Tuning a nanobody against a gamma-glutamylcyclotransferase AIG2-like protein

The target is a gamma-glutamylcyclotransferase AIG2-like domain-containing protein from Gammaproteobacteria: MKTYLFVYGTLRRSLSHHNRLTVAAEFISLATMQGKLYLPATYPGAIDSDDNDDRVAGEVYRIINESCLLESLDDYEACSPRYQTPHEYCRVQRPVQLLDGAMLTAWVYLYNWPVTNLPIVPSGDFLHCIQQ

The starting nanobody, numbered sequentially along its chain, is: QGQLVESGGGLVQPGGSLRLSCADAGDGFSLYAMAWYRQAPGKERELVARIMTNGYAKYADFVKGRFTISRDNAKSTLYLQMNSLKPEDTAMYYCARRLGPPPRYYYWGQGTRVTVSA

Computed backbone of the complex, before any changes:
């Protein structure tokens, strides 16, 4: 069974932590997820949205070794069992839309702490935000 | 150069209080998640508390309501109010900020010593 990962933040291509993906996952496409993108600090966090116009821009990867990669990423996102709950991020599955319109279900790390008074990223695209 | 300077440590009796401060001389304090860590002799550094840019705070279980983390973004300063201090709180206390994506990139201060003894 194929499994997918959607990344919208510091793991994206051209960012310093992307190398965590290069040995364990294969890039498939740019994609969007329905949601809102915030900045809890110098890094982003996405949450769900009921508004179809709210989109978070990101990238979809096919996972080569699921248990190895997800265990590593859970520690990276501080949501593995050794971290105190509630975790800052939670790993969930969400539908994502690829550039060609195809839909995939992908793992994603959603922000799980309060977003009240955090800056929003209006474009939903972290790379666009940090370039300007 | 992001420099963090902790102050406010000292010797205090059990049950006493201290207020630690951490001045951030670097740029962009308001953009960083901040934390206090501590390290007792012979032990590993452990999280005491952290605070996000919007003021949301999380505490280690051992704090049990005795400590309060806060930040003043206008003064680029992080605080830790410590009440009801116990001998086991004796440690070097470090201010930290996250320099990049979670959780790996922290910039650490030099620390301030807290000693709790009769």
């Amino acid at each position: 069974m194929k499994t997918y990962l959607f990344v919208y933040g510091t793991l994206r291509r051209s960012l310093s932590h992307h190398n965590r993906l290069t040995v364990a996952a294969e890039f498939i496409s740019l994609a969007t997820m329905q949601g809102k993108l915030y900045l809890p600090a110098t890094y982003p966090g996405a949450i769900d949205s009921d508004d179809n116009d709210d989109r978070v821009a990101g990238e979809v990867y096919r996972i080569i070794n699921e248990s190895c990669l997800l265990e590593s990423l859970d520690d990276y996102e501080a949501c593995s069992p050794r971290y105190q709950t509630p975790h800052e991020y939670c790993r969930v599955q969400r539908p994502v839309q690829l550039l060609d319109g195809a839909m995939l279900t992908a793992w994603v790390y959603l922000y799980n702490w309060p977003v009240t008074n955090l800056p929003i990223v209006p474009s939903g695209d972290f790379l666009h935000c940090i370039q300007q | 150069q992001g420099q963090l300077v902790e102050s406010g440590g000292g010797l205090v009796q059990p049950g006493g209080s201290l207020r630690l401060s951490c001045a951030d001389a670097g740029d962009g304090f308001s953009l960083y998640a901040m934390a206090w860590y501590r390290q007792a002799p012979g032990k590993e550094r452990e999280l005491v508390a952290r605070i996000m840019t919007n003021g949301y705070a999380k505490y280690a279980d051992f704090v049990k309501g005795r400590f309060t983390i806060s930040r003043d973004n206008a003064k680029s300063t992080l605080y830790l109010q410590m009440n009801s201090l116990k001998p086991e709180d004796t440690a070097m206390y470090y201010c930290a900020r996250r320099l990049g994506p979670p959780p790996r990139y922290y910039y650490w201060g030099q620390g301030t010593r807290v000693t709790v003894s009769a």

All structures and changes in binding described here come from computation, not measurement.

The first step alters the binder by Pro102→Leu in CDR3, and its predicted grip on the target loosens. Pro102 only grazes the target's Tyr76, yet with leucine the binder can no longer be placed reliably. Proline may matter here for the shape it gives the loop. The starting design remains the current lead.

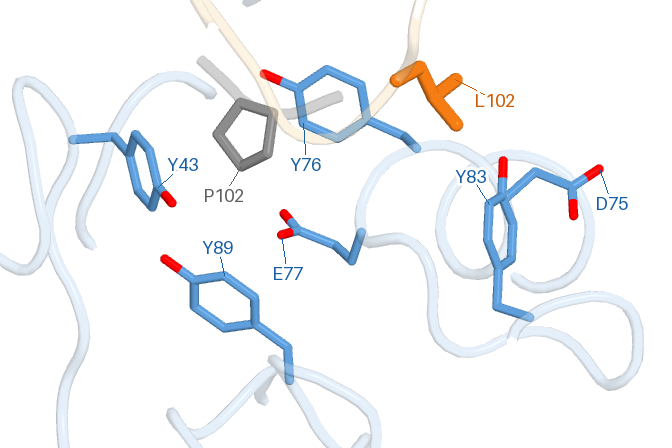
Pro102→Leu laid onto the earlier pose near the target's Tyr43, Tyr76 and Tyr83, with the old side chain gray, the new one orange and target residues blue. Only one of the repeated predictions is pictured each time, with dashes for its possible hydrogen bonds; the text follows the consensus of the predictions, so the two can differ.

Tyr32→Phe in CDR1 appears to have little effect on predicted binding. Either ring rests against the target's Thr42, which suggests that the tyrosine hydroxyl adds little. The swap is not kept.

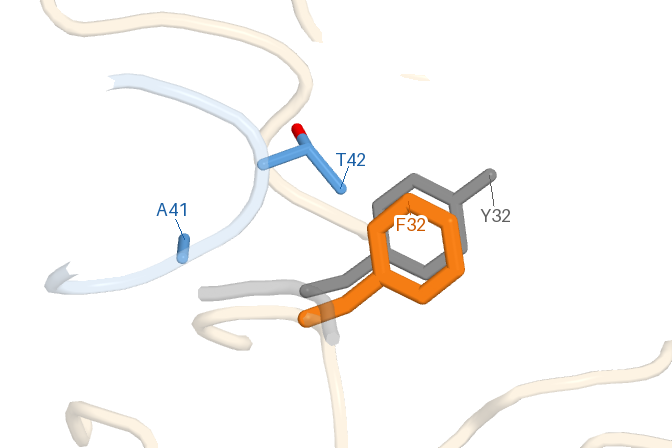
Tyr32→Phe beside the target's Ala41 and Thr42.

With Tyr105→Asp in place in CDR3, the binder is predicted to outperform the current lead. Tyrosine simply lies against the target's His17, whereas aspartate forms a hydrogen bond with it. A small carboxylate is plausibly a better partner for that polar ring. This variant becomes the current lead.

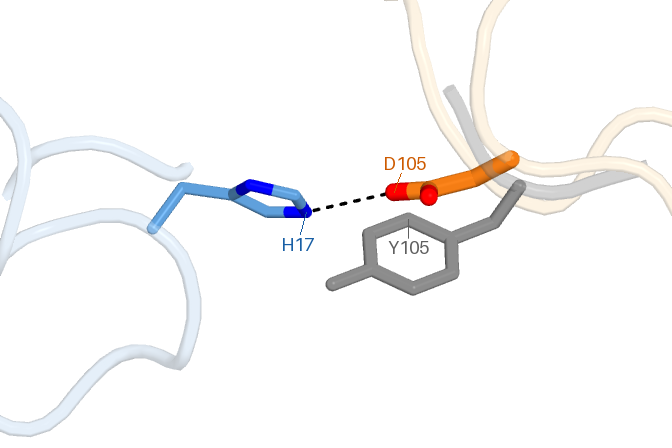
Tyr105→Asp next to the target's His17.

One would expect the Lys58→Pro variant, changed in CDR2, to bind far more tightly than the current lead. Lysine hydrogen-bonds to the target's Gln84 and the backbone of Thr85, and touches Pro86 and Trp113. Proline keeps only the Trp113 contact, but the binder's framework residue Asp61 gains a backbone hydrogen bond to Gln84. Proline restricts the backbone, so it may hold this stretch in a shape that fits the target. The swap is carried forward.

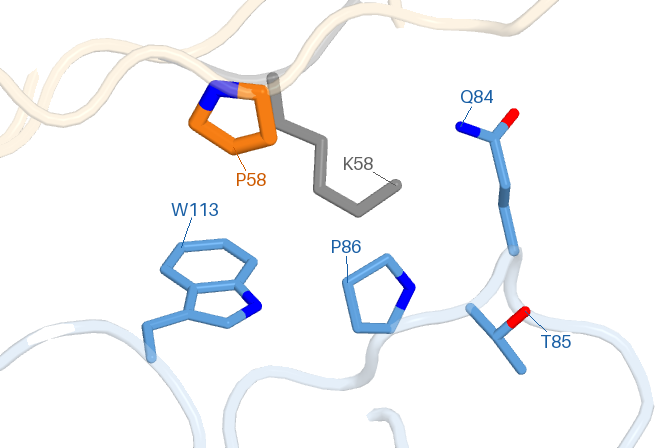
Lys58→Pro among the target's Gln84, Thr85, Pro86 and Trp113.

In this binder, Pro58→Leu reduces predicted binding. Leucine still meets the target's Trp113, but the binder's Asp61 loses a hydrogen bond and its packing with the target's Gln84. A nonpolar side chain alone seems insufficient, which fits a role for proline's rigidity. Pro58 stays.

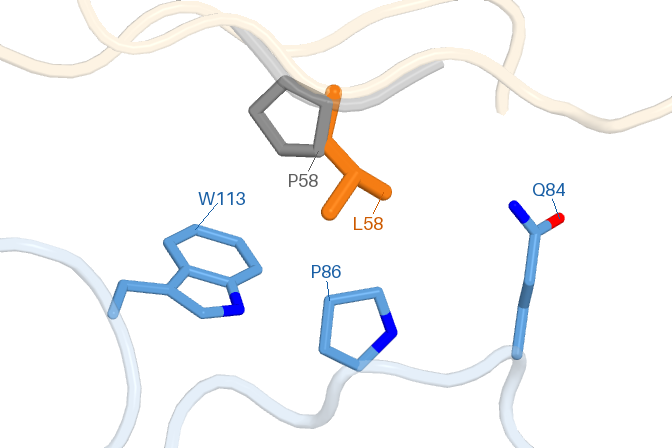
Pro58→Leu with the target's Gln84, Pro86 and Trp113.

The binder is next altered by Ala33→Phe in CDR1, and its modelled grip loosens sharply. Alanine lightly brushes the target's Ala41 and Tyr43, while the phenylalanine variant has no dependable bound arrangement. There is probably too little room for a ring, though that remains an inference. Ala33 is retained.

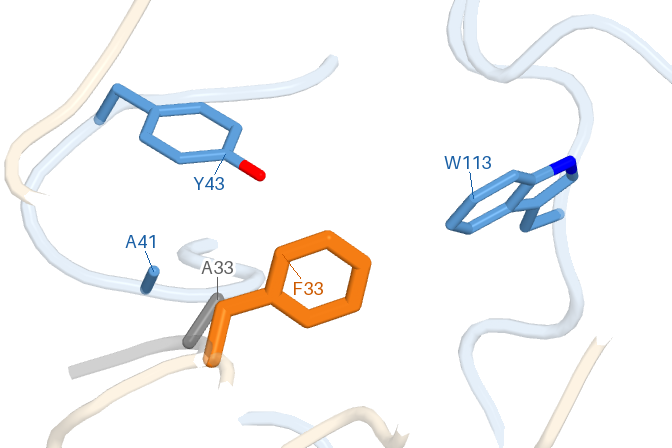
Ala33→Phe near the target's Ala41, Tyr43 and Trp113.

Leu31→Trp, also in CDR1, appears to leave computed binding about where it is. Leucine makes only glancing contact with the target's Ala41 and Thr42. Tryptophan forms a backbone-to-backbone hydrogen bond with Thr42, but so does leucine in the starting design, so the indole seems to offer nothing of its own. The current lead keeps Leu31.

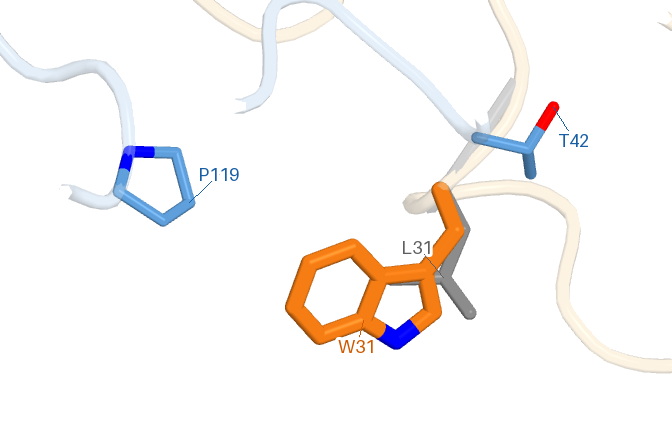
Leu31→Trp with the target's Thr42 and Pro119.

With Asp105→Gly in place, the binder is predicted to underperform the current lead. In that lead, Asp105 only just reaches the target's His17. Glycine makes no lasting contact, and the binder's Asp61 also loses a hydrogen bond to the target's Gln84. Even a loosely engaged aspartate may help, or glycine may leave CDR3 too flexible. The swap is dropped.

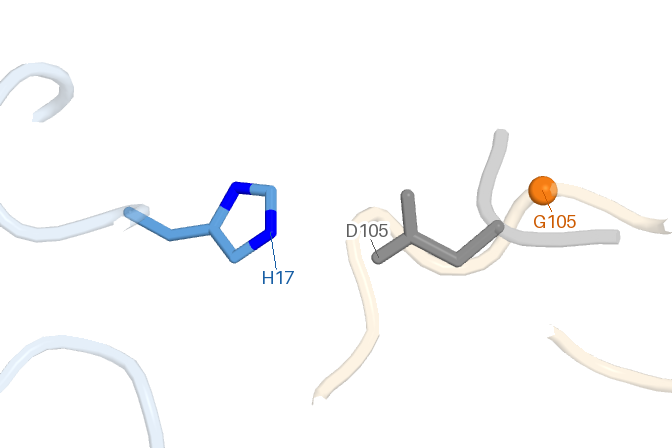
Asp105→Gly beside the target's His17.

One would expect Tyr59→Pro, at the end of CDR2, to give weaker binding than the current lead. The backbone hydrogen bond to the target's Gln84 survives, and proline adds contact with the target's Pro86, so the contacts do not explain the loss. Tyr59 stays.

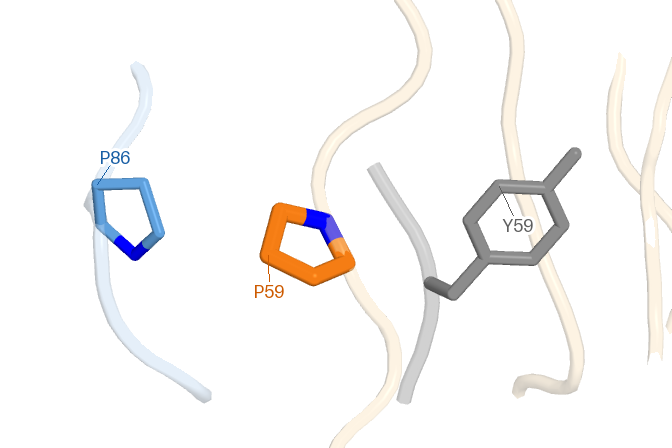
Tyr59→Pro next to the target's Pro86.

Back in CDR3, Asp105→Leu reduces modelled binding. Leucine sits against the target's His17, which aspartate hardly reaches in the current lead, so closer contact is not enough. Tyrosine, glycine and leucine all fare worse than aspartate here, suggesting that its charge or hydrogen bonding is what counts. Asp105 is kept.

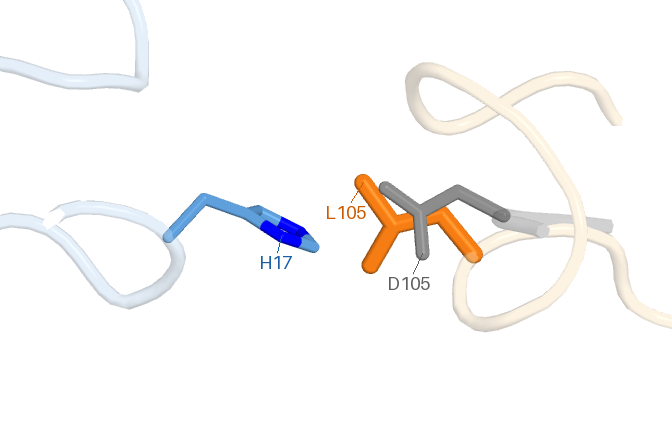
Asp105→Leu with the target's His17.

This step alters the binder by Arg98→His in CDR3, and its predicted grip tightens. Arginine lies against the target's Tyr43 and forms a salt bridge with Glu88, while histidine merely skims the target's Thr42. However, the binder's Arg50 in CDR2 now takes over the Glu88 salt bridge and hydrogen-bonds to Tyr43. Removing one arginine may give the other room and relieve repulsion between them. The variant becomes the current lead.

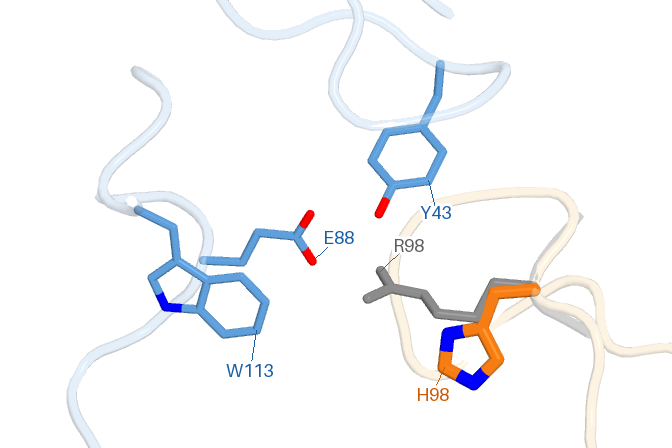
Arg98→His near the target's Tyr43, Glu88 and Trp113.

Pro103→Gly in CDR3 appears to make little difference to predicted binding. Proline rests on the target's Tyr83, whereas glycine only brushes it, along with Asp75, Tyr76 and Ala78. Its neighbors may compensate, since the binder's Pro101 now meets the target's Glu77, and the binder's Pro102 meets Ala78 and Tyr83. The swap is not adopted.

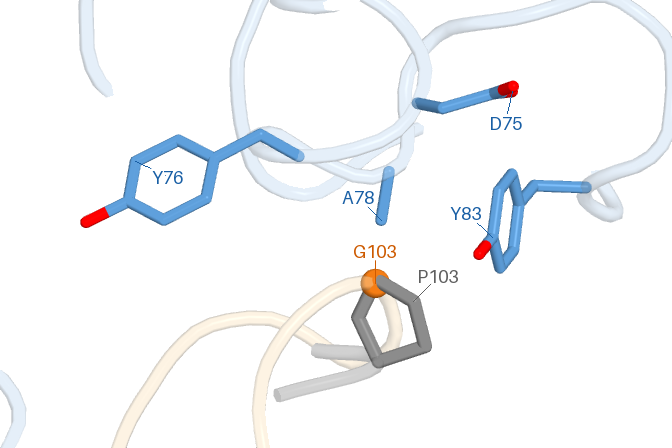
Pro103→Gly among the target's Asp75, Tyr76, Ala78 and Tyr83.

With Tyr56→Phe in place in CDR2, the binder roughly matches the current lead in computed binding. Both rings lie against the target's Trp113 and Pro114, so the ring probably does the work and the hydroxyl is dispensable. Tyr56 remains.

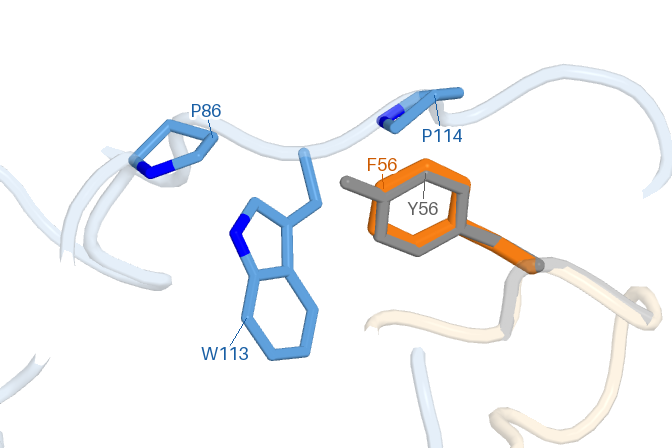
Tyr56→Phe beside the target's Pro86, Trp113 and Pro114.

One would expect the Asn54→Glu variant to bind far more weakly than the current lead. This CDR2 asparagine hydrogen-bonds to the target's backbone at Pro114 and Thr116. Glutamate keeps the contacts with the target's Asn117 and Leu118 but loses those bonds, and the binder's Asp61 loses a hydrogen bond to the target's Gln84. The likely reason is that an amide can donate to backbone carbonyls, which a longer, negatively charged side chain cannot. The swap is discarded.

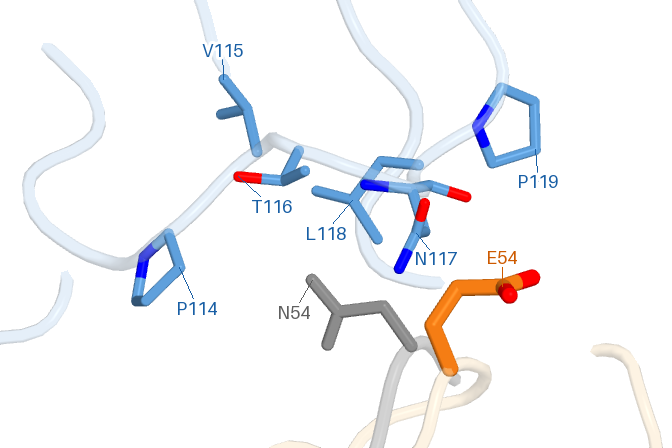
Asn54→Glu along the target's stretch from Pro114 to Pro119.

In the same loop, Thr53→Trp greatly reduces predicted binding. Threonine hydrogen-bonds to the backbone of the target's Pro40 and nestles against Ala41. Tryptophan gives these up and touches the target's Pro119 instead. The binder's Asn54 also loses contact with the target's Asn117, and its Asp61 loses a hydrogen bond to the target's Gln84, as if the bulky ring shifts the binder. Thr53 stays.

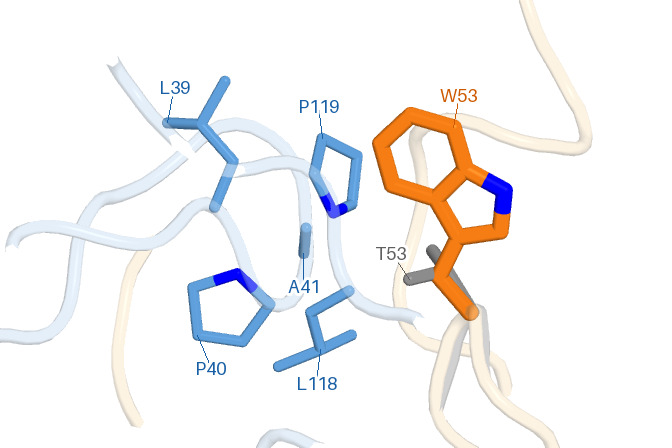
Thr53→Trp near the target's Pro40, Ala41, Leu118 and Pro119.

The best design overall carries Lys58→Pro, Arg98→His and Tyr105→Asp. It is predicted to bind far better than the starting nanobody, and its interface is modelled with confidence. Its sequence is: QGQLVESGGGLVQPGGSLRLSCADAGDGFSLYAMAWYRQAPGKERELVARIMTNGYAPYADFVKGRFTISRDNAKSTLYLQMNSLKPEDTAMYYCARHLGPPPRDYYWGQGTRVTVSA

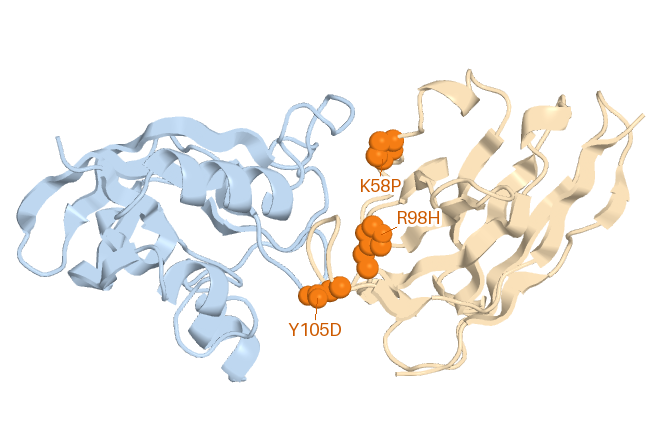
The final complex, with the target pale blue, the binder pale orange and the side chains that differ from the start as orange spheres.

For this target, the predictions favor an interface built largely on CDR2. Short polar side chains suit binder positions 53 and 54, where threonine and asparagine bond to the target's backbone. The binder's Arg50, Met52, Pro58 and an aromatic ring at 56 gather around the target's Trp113, while its Tyr59 and Asp61 hold the target's Gln84. In CDR3, the predictions prefer aspartate at 105, facing the target's His17, and histidine over arginine at 98, apparently leaving the target's Glu88 to Arg50.

The swaps tried at binder positions 31, 32, 56 and 103 are tolerated but bring no predicted gain. The predictions argue against bulky rings at 33 and 53, glutamate at 54, proline at 59, leucine in place of the prolines at 58 and 102, and tyrosine, glycine or leucine at 105.